Designing a minibinder against a Timema glutathione S-transferase

The target is a glutathione S-transferase from the stick insect Timema, and the sequence used here may cover just one domain. The site is a largely helical surface bordered by a short strand. The binder is an 84-residue miniprotein.

Target sequence: MKLNPQHTVPTIDDNGFILSESRAIMGYFVNQYAKDDSLYPKDPKKRAMVDQKLYFDIGTLYQRFLNYFMPIAWKGMKPDAEALEKLEEAVGFLNSYLEGQGWVAGEDISIADYAIAVTMSNIEVREQAD

Starting binder: KITINIPASASKNSEKYLKKALKSSKSSWTKKILKILEKKLKKFEKFLKKSDDVTIEAVDDDDDDDLLAVLQAFAIIAILADKN

Co-folded model of the target and the binder:
């Protein structure tokens, strides 16, 4: 892949500025192109909460999804009960973050809601195919 | 001029991926976010017909398990739907 040495998608090219990693791209697009900063607030505390949930998504929720589903889908292995339990625990953390506030990072929708909903959609689709 | 690379499977079956995700969703919060993305994607399609500032480029890929990458691309595109 000419744009990205890891050959991953999505990748963007913004007038020679090449960027991969969807979560980073979302932040860049809000900063550079959005009408306002509502999806990725410039306010330091609000941004910290959005960033925290983006790292939860990639470091915990998505990683545990991969740990459970990748052996099944790519290596033909049987489901691992311990990996499933860890994944379900991560989904439980997500439910806790949503308790009482409606959006994952606070009182307003943000790119963290987009990122996590995408991960959860993939989890739910693959669970249905089970 | 922004180019967004997506899986080639997305260019052929993009609506199918979003419908599949919506059908499979058990969470009201997840459905709510996916419907927001769907609405913004429809708005963005109209924008693309009027402007050449953004190009969606399909990358040829043999991997048919691209649901995550397709939905990630949709989320990225949805942010552009509200640009100035």
């Amino acid at each position: 892949m000419k744009l990205n040495p890891q050959h991953t998608v999505p990748t963007i090219d913004d007038n020679g500025f090449i960027l991969s990693e969807s979560r980073a791209i979302m932040g860049y697009f809000v900063n550079q192109y959005a009408k306002d900063d509502s999806l990725y607030p410039k306010d330091p505390k609000k941004r910290a909460m959005v960033d925290q949930k983006l790292y939860f998504d990639i470091g915990t929720l998505y990683q545990r999804f991969l740990n459970y589903f990748m052996p099944i889908a790519w290596k033909g292995m049987k489901p691992d009960a311990e990996a499933l339990e860890k994944l379900e625990e991560a989904v439980g953390f997500l439910n806790s973050y949503l308790e009482g506030q409606g959006w994952v990072a606070g009182e307003d929708i943000s790119i963290a809601d987009y990122a996590i909903a995408v991960t959860m959609s993939n989890i739910e689709v693959r669970e249905q195919a089970d | 001029k922004i180019t967004i690379n997506i899986p080639a499977s997305a260019s052929k079956n993009s609506e199918k991926y979003l419908k599949k995700a919506l059908k499979s969703s058990k969470s009201s919060w997840t459905k709510k976010i996916l419907k927001i993305l769907e609405k913004k994607l429809k708005k963005f399609e109209k924008f693309l017909k009027k402007s050449d500032d953004v190009t969606i480029e399909a990358v040829d890929d043999d991997d048919d398990d691209d649901l995550l990458a397709v939905l990630q691309a949709f989320a990225i595109i949805a942010i552009l739907a509200d640009k100035n």

At the start, the binder's first strand pairs with target residues T11 to D13. Its fourth helix lies across the target's S22, F29 and V118, and its third helix sits by W103 and Y114. All structures and effects described here come from computer prediction, and none has been confirmed by experiment. Each round changes the binder and compares the result with the best design so far.

Round 1 tries T3I, which leaves predicted binding about the same. Threonine and isoleucine both hydrogen bond to the target's D13 through the backbone. Strand pairing uses main-chain atoms, which probably explains why the side chain matters little. The change is not kept.

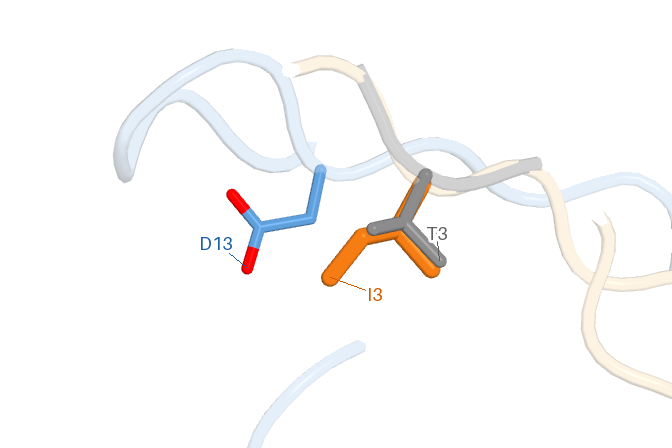
T3I beside the target's D13, with the old side chain in gray, the new one in orange and target residues in blue. The close-ups each come from a single predicted structure, whose polar contacts are dashed; a bond that most other predictions lack is treated as absent in the text.

Round 2 combines L37E, L71F and I79M, with little net effect on predicted binding. In the third helix, glutamate still touches the target's Y114. In the fourth, the larger phenylalanine adds target S121 and N122 to its V118 contact, while methionine trades target V30 for L39. Gains and losses could be cancelling, and none of the three is carried forward.

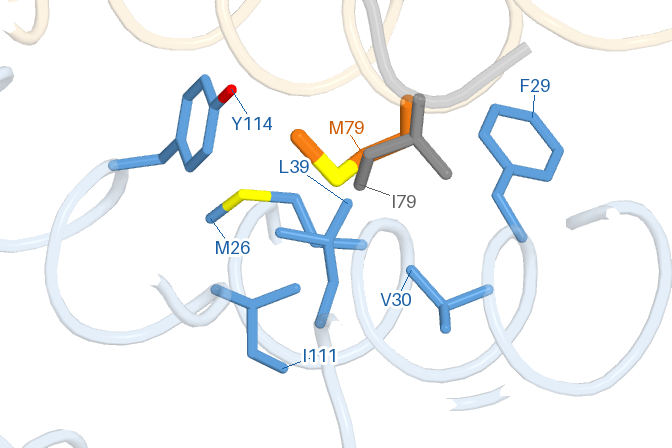
I79M among the target's M26, F29, V30, L39 and Y114.

Round 3 makes I2L and is predicted to strengthen binding. Isoleucine at this strand position lies against the target's D14, F29 and Y33, and leucine keeps all three while also reaching I12. Leucine is the same size but branches farther from the backbone, which may fit this mostly nonpolar patch better. This becomes the best design so far.

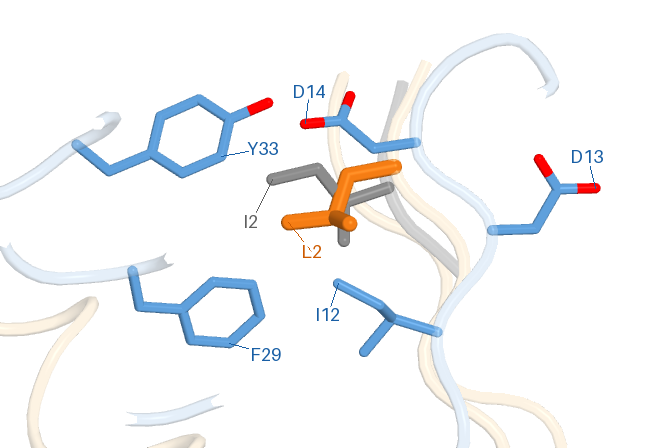
I2L near the target's I12, D14, F29 and Y33.

In round 4, L2V is predicted to weaken binding. Valine retains target D14, F29 and Y33 but falls short of I12, and new polar contacts elsewhere do not compensate. Valine is a carbon shorter than isoleucine or leucine, so both size and shape appear to count. L2 stays.

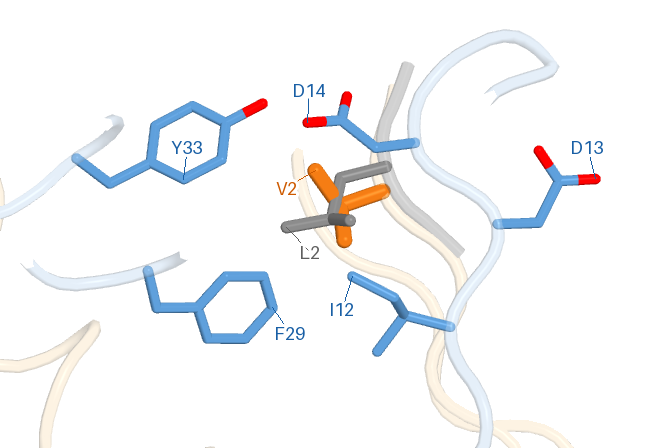
L2V with the target's I12, D14, F29 and Y33.

Round 5 tests D64E, and predicted binding hardly moves. Neither acid makes a lasting contact with the target from this binder loop, so the extra carbon presumably has nothing to act on. D64 is retained.

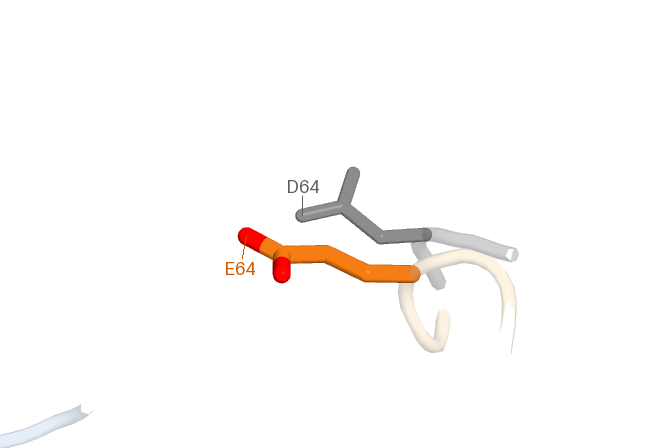
D64E, with no target residue close enough to be drawn.

Round 6 brings L34K, L71E and L80T, which together are predicted to weaken binding sharply. Position 34, in the third helix, loses its faint contact with target S121. Glutamate puts a charge against the target's nonpolar V118, and the smaller threonine holds F29 but lets go of Y33. Either mismatch could be costly, though the round cannot separate them. The set is discarded.

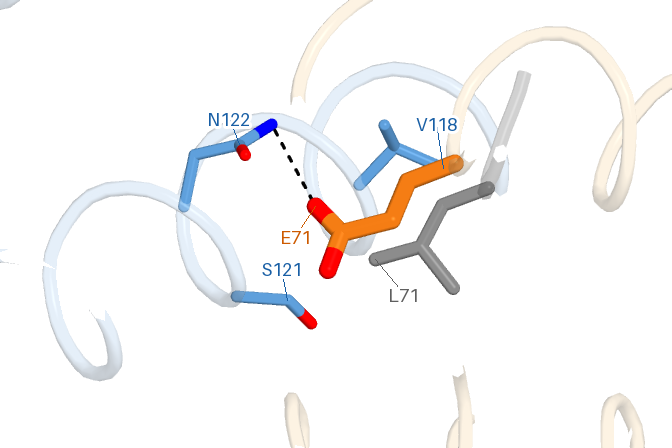
L71E beside the target's V118, S121 and N122.

Round 7, with K20F, K23L and L80I, is predicted to weaken binding. In the second helix, position 20 still touches target V125 and position 23 stays off the target. Isoleucine at 80 meets target F29 and Y33 just as leucine does. The contacts do not explain the loss, and the changes are dropped.

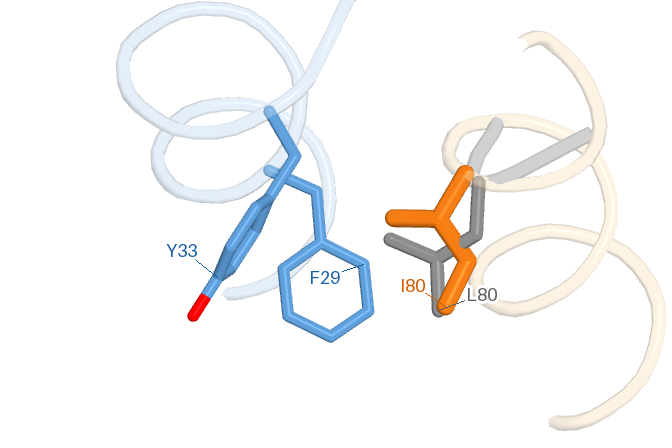
L80I against the target's F29 and Y33.

Round 8 introduces I4V, Q72G and A75L, and predicted binding weakens greatly. On the strand, valine keeps target I12 but loses F29. Glycine removes the fourth helix's hydrogen bond to target S22 and its contact with P10, and may also loosen that helix. Leucine at 75 adds target M26 and A115 to Y114, yet the trio as a whole fares poorly and is set aside.

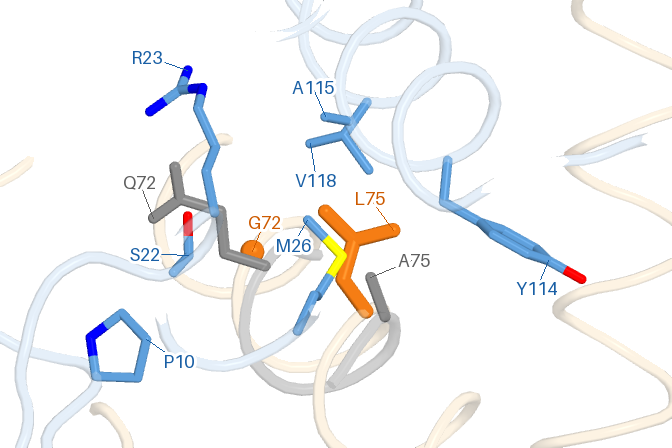
A75L and Q72G near the target's P10, S22, M26, Y114 and A115.

Round 9 makes D65N, with essentially no change in predicted binding. Like its loop neighbour, this position has no consistent target partner before or after, so its charge seems to matter little. D65 remains.

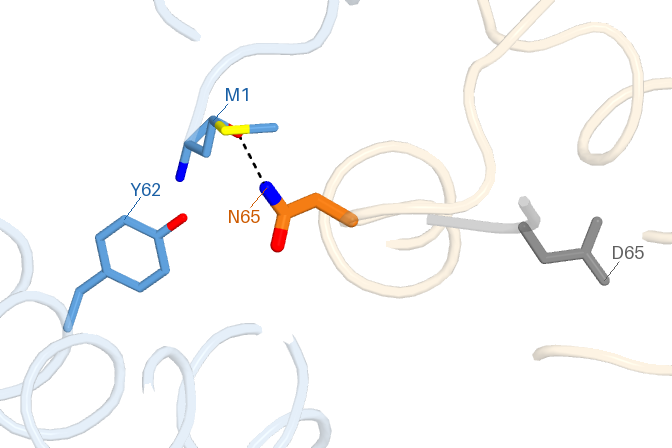
D65N near the target's M1 and Y62, with the old binder laid onto the new pose.

For round 10, L37K, L67N and L68M are predicted to weaken binding substantially. Lysine still touches target Y114, and methionine keeps the target's Y62, V118 and N122 while adding T119. Asparagine at 67, however, only grazes target N122 and V125, where leucine sits snugly. That lost nonpolar cover is one plausible cause among three changes, none of which is kept.

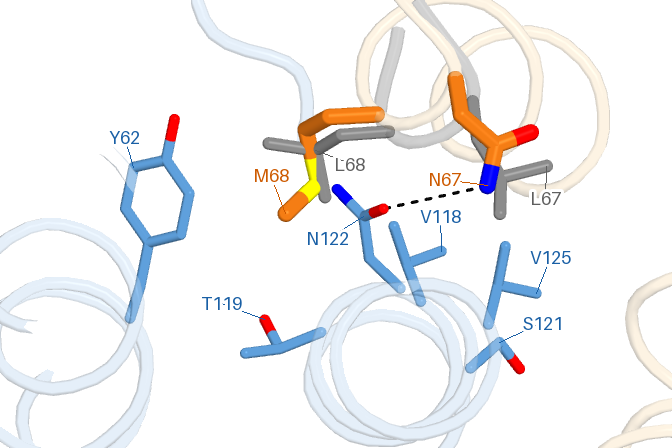
L68M and L67N by the target's Y62, V118, T119, N122 and V125.

Round 11 applies L2A, K26T and L68P, and the model predicts much weaker binding. Alanine keeps only target D14, abandoning I12, F29 and Y33. In the loop, threonine preserves the backbone hydrogen bond to target E124 and adds another. Proline shifts from target V118 and N122 toward F65, and lacks the backbone NH that helices normally use. Positions 2 and 68 are the likelier culprits, and all three changes are dropped.

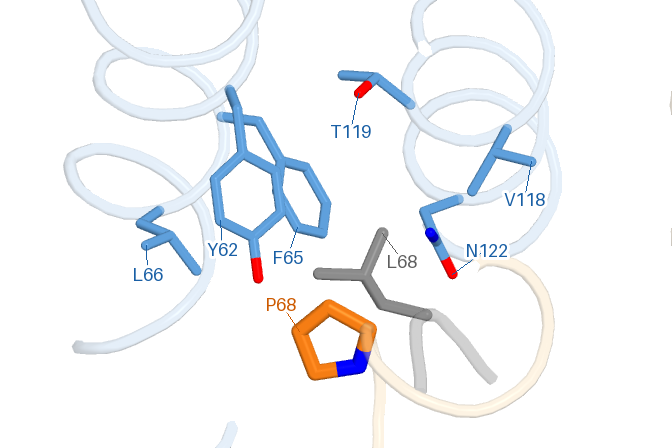
L68P near the target's Y62, F65, V118 and N122.

In round 12, K26Y, K32E and A73L greatly weaken predicted binding. Tyrosine gains a hydrogen bond to target E127 but loses the backbone bond to E124. Glutamate at 32 scarcely reaches the target's W103, a ring that lysine's long side chain can lie along. Leucine at 73 loses alanine's slight contact with target P10. The blame cannot be divided, and the best design so far stands.

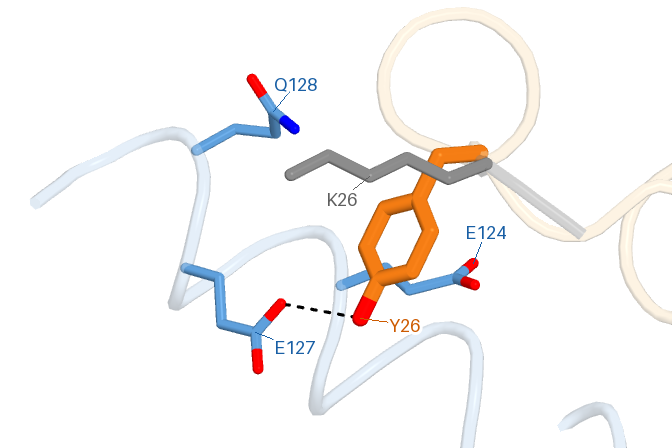
K26Y next to the target's E124, E127 and Q128.

Round 13 tries L80P alone, which is predicted to weaken binding. Like threonine earlier, proline touches target F29 but misses Y33. Shorter reach and a disturbed fourth helix may both contribute, so L80 stays.

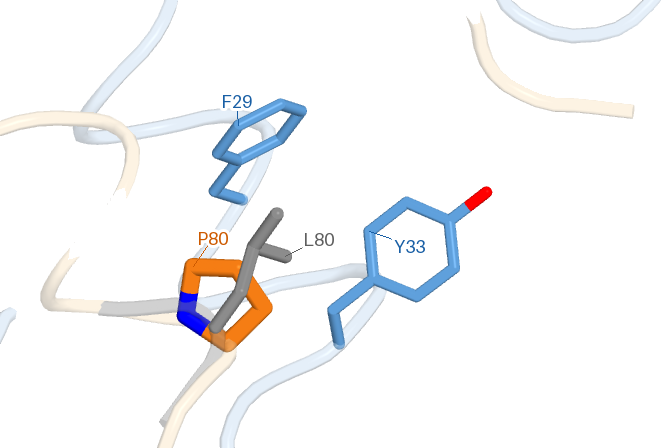
L80P with the target's F29 and Y33.

Round 14 joins I36L, Q72I and I76Y, for a large predicted weakening of binding. Position 36 remains at the margin of the interface, near target I109 and Y114. Isoleucine at 72 covers target P10 and S22 but cannot hydrogen bond to the serine. Tyrosine at 76 adds target M26, though its bulk may crowd a space that isoleucine already fills. These changes are not kept.

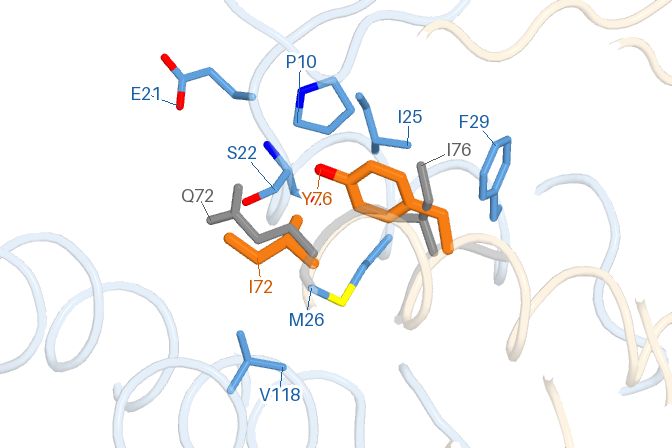
I76Y and Q72I among the target's P10, S22, I25, M26 and F29.

With T3K in round 15, predicted binding is about level. The backbone bond to target D13 persists, and lysine forms no salt bridge with it. Polar, nonpolar and charged side chains all behave similarly here, and T3 is retained.

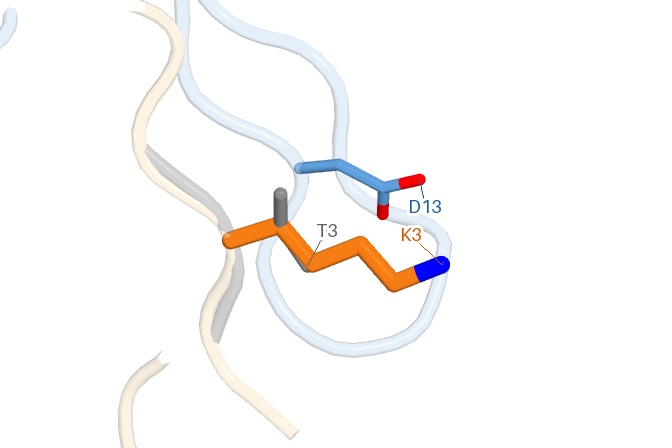
T3K beside the target's D13.

Round 16 makes L34Q, L67K and Q72A, which are predicted to weaken binding markedly. Glutamine at 34 gains a hydrogen bond to target S121, but lysine at 67 leaves N122 and V125, and alanine only brushes P10 and S22. Every replacement of L67 or Q72 so far accompanies a large loss, although always alongside other changes. The set is discarded.

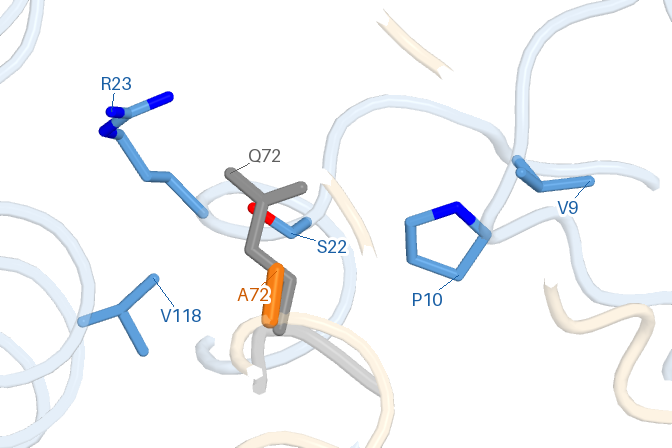
Q72A near the target's P10, S22 and V118.

In round 17, the single change L37N is predicted to weaken binding. Asparagine loses contact with target Y114, and the binder's L68 and I79 lose some of their nonpolar contacts too. Glutamate and lysine both kept touching that ring, so reach may matter more here than strict hydrophobicity. L37 stays.

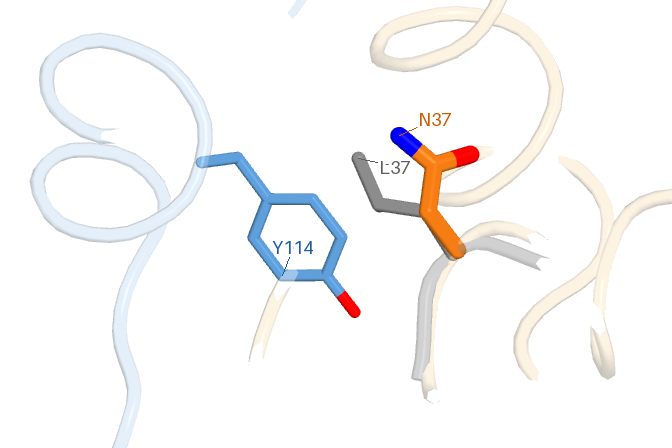
L37N beside the target's Y114.

Round 18 combines N5Y, S24A and W29L, and is predicted to strengthen binding. Tyrosine keeps the backbone pairing with target T11 and adds side-chain contact with T11 and the target's L3. Alanine, which suits a helix, touches target Q128 as well as V125. Leucine at 29 gives up tryptophan's contacts with target L94, L98 and A117 and its hydrogen bond to D113, settling against W103, D113 and I116. Nearby, the binder's S27 gains hydrogen bonds to target E124 as S25 loses one, and T30 meets target S121. No single change can be credited, and all three enter the best design so far.

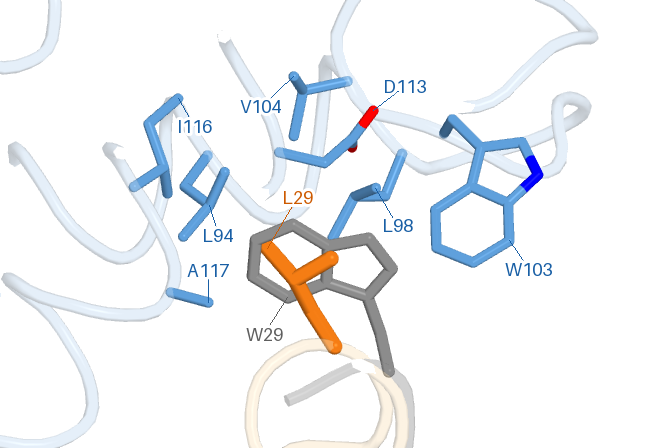
W29L among the target's L94, L98, W103, D113, I116 and A117.

Round 19 tests I33R, and predicted binding weakens severely. Isoleucine in the third helix nestles among target I109, D113, Y114 and A117. Arginine forms a salt bridge with D113 and touches W103, but loses I109 and Y114. The ion pair apparently cannot repay the cost of placing a long, charged side chain in this largely nonpolar hollow. I33 stays.

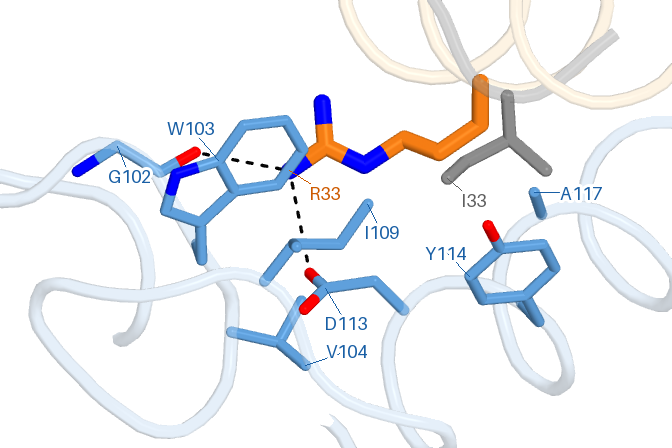
I33R amid the target's W103, I109, D113, Y114 and A117.

The best design overall comes from round 18 and carries I2L, N5Y, S24A and W29L. It is predicted to bind far more strongly than the starting design, with a confidently modelled interface.

Final binder: KLTIYIPASASKNSEKYLKKALKASKSSLTKKILKILEKKLKKFEKFLKKSDDVTIEAVDDDDDDDLLAVLQAFAIIAILADKN

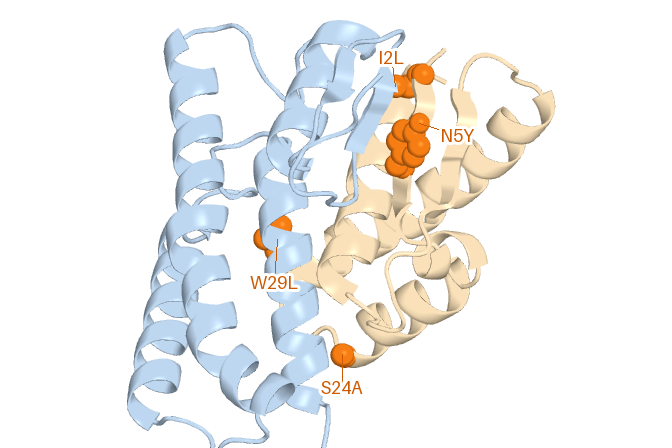
The final complex, with the target in pale blue, the binder in pale orange and side chains that differ from the start as orange spheres.

The predictions favor a binder that pairs a strand with the target's edge and covers the neighbouring helices with well-fitted nonpolar side chains. Single changes give the clearest guidance: leucine at binder position 2 to reach target I12, isoleucine at 33 for the hollow by I109 and Y114, a side chain at 37 that reaches Y114, and leucine rather than proline at 80, beside F29 and Y33. Binder positions 3, 64 and 65 tolerate the replacements tried.

Grouped changes suggest, less firmly, keeping the binder's L67 and L68 over the target's V118 to V125 stretch, I76 against I25 and F29, and Q72 for its hydrogen bond to S22. The binder's Y5, A24 and L29 are favored as a set. The predictions argue against shortening side chains at the strand's nonpolar patch, putting proline or glycine in the fourth helix, and trading a snug nonpolar fit for a charge, even one that makes a salt bridge.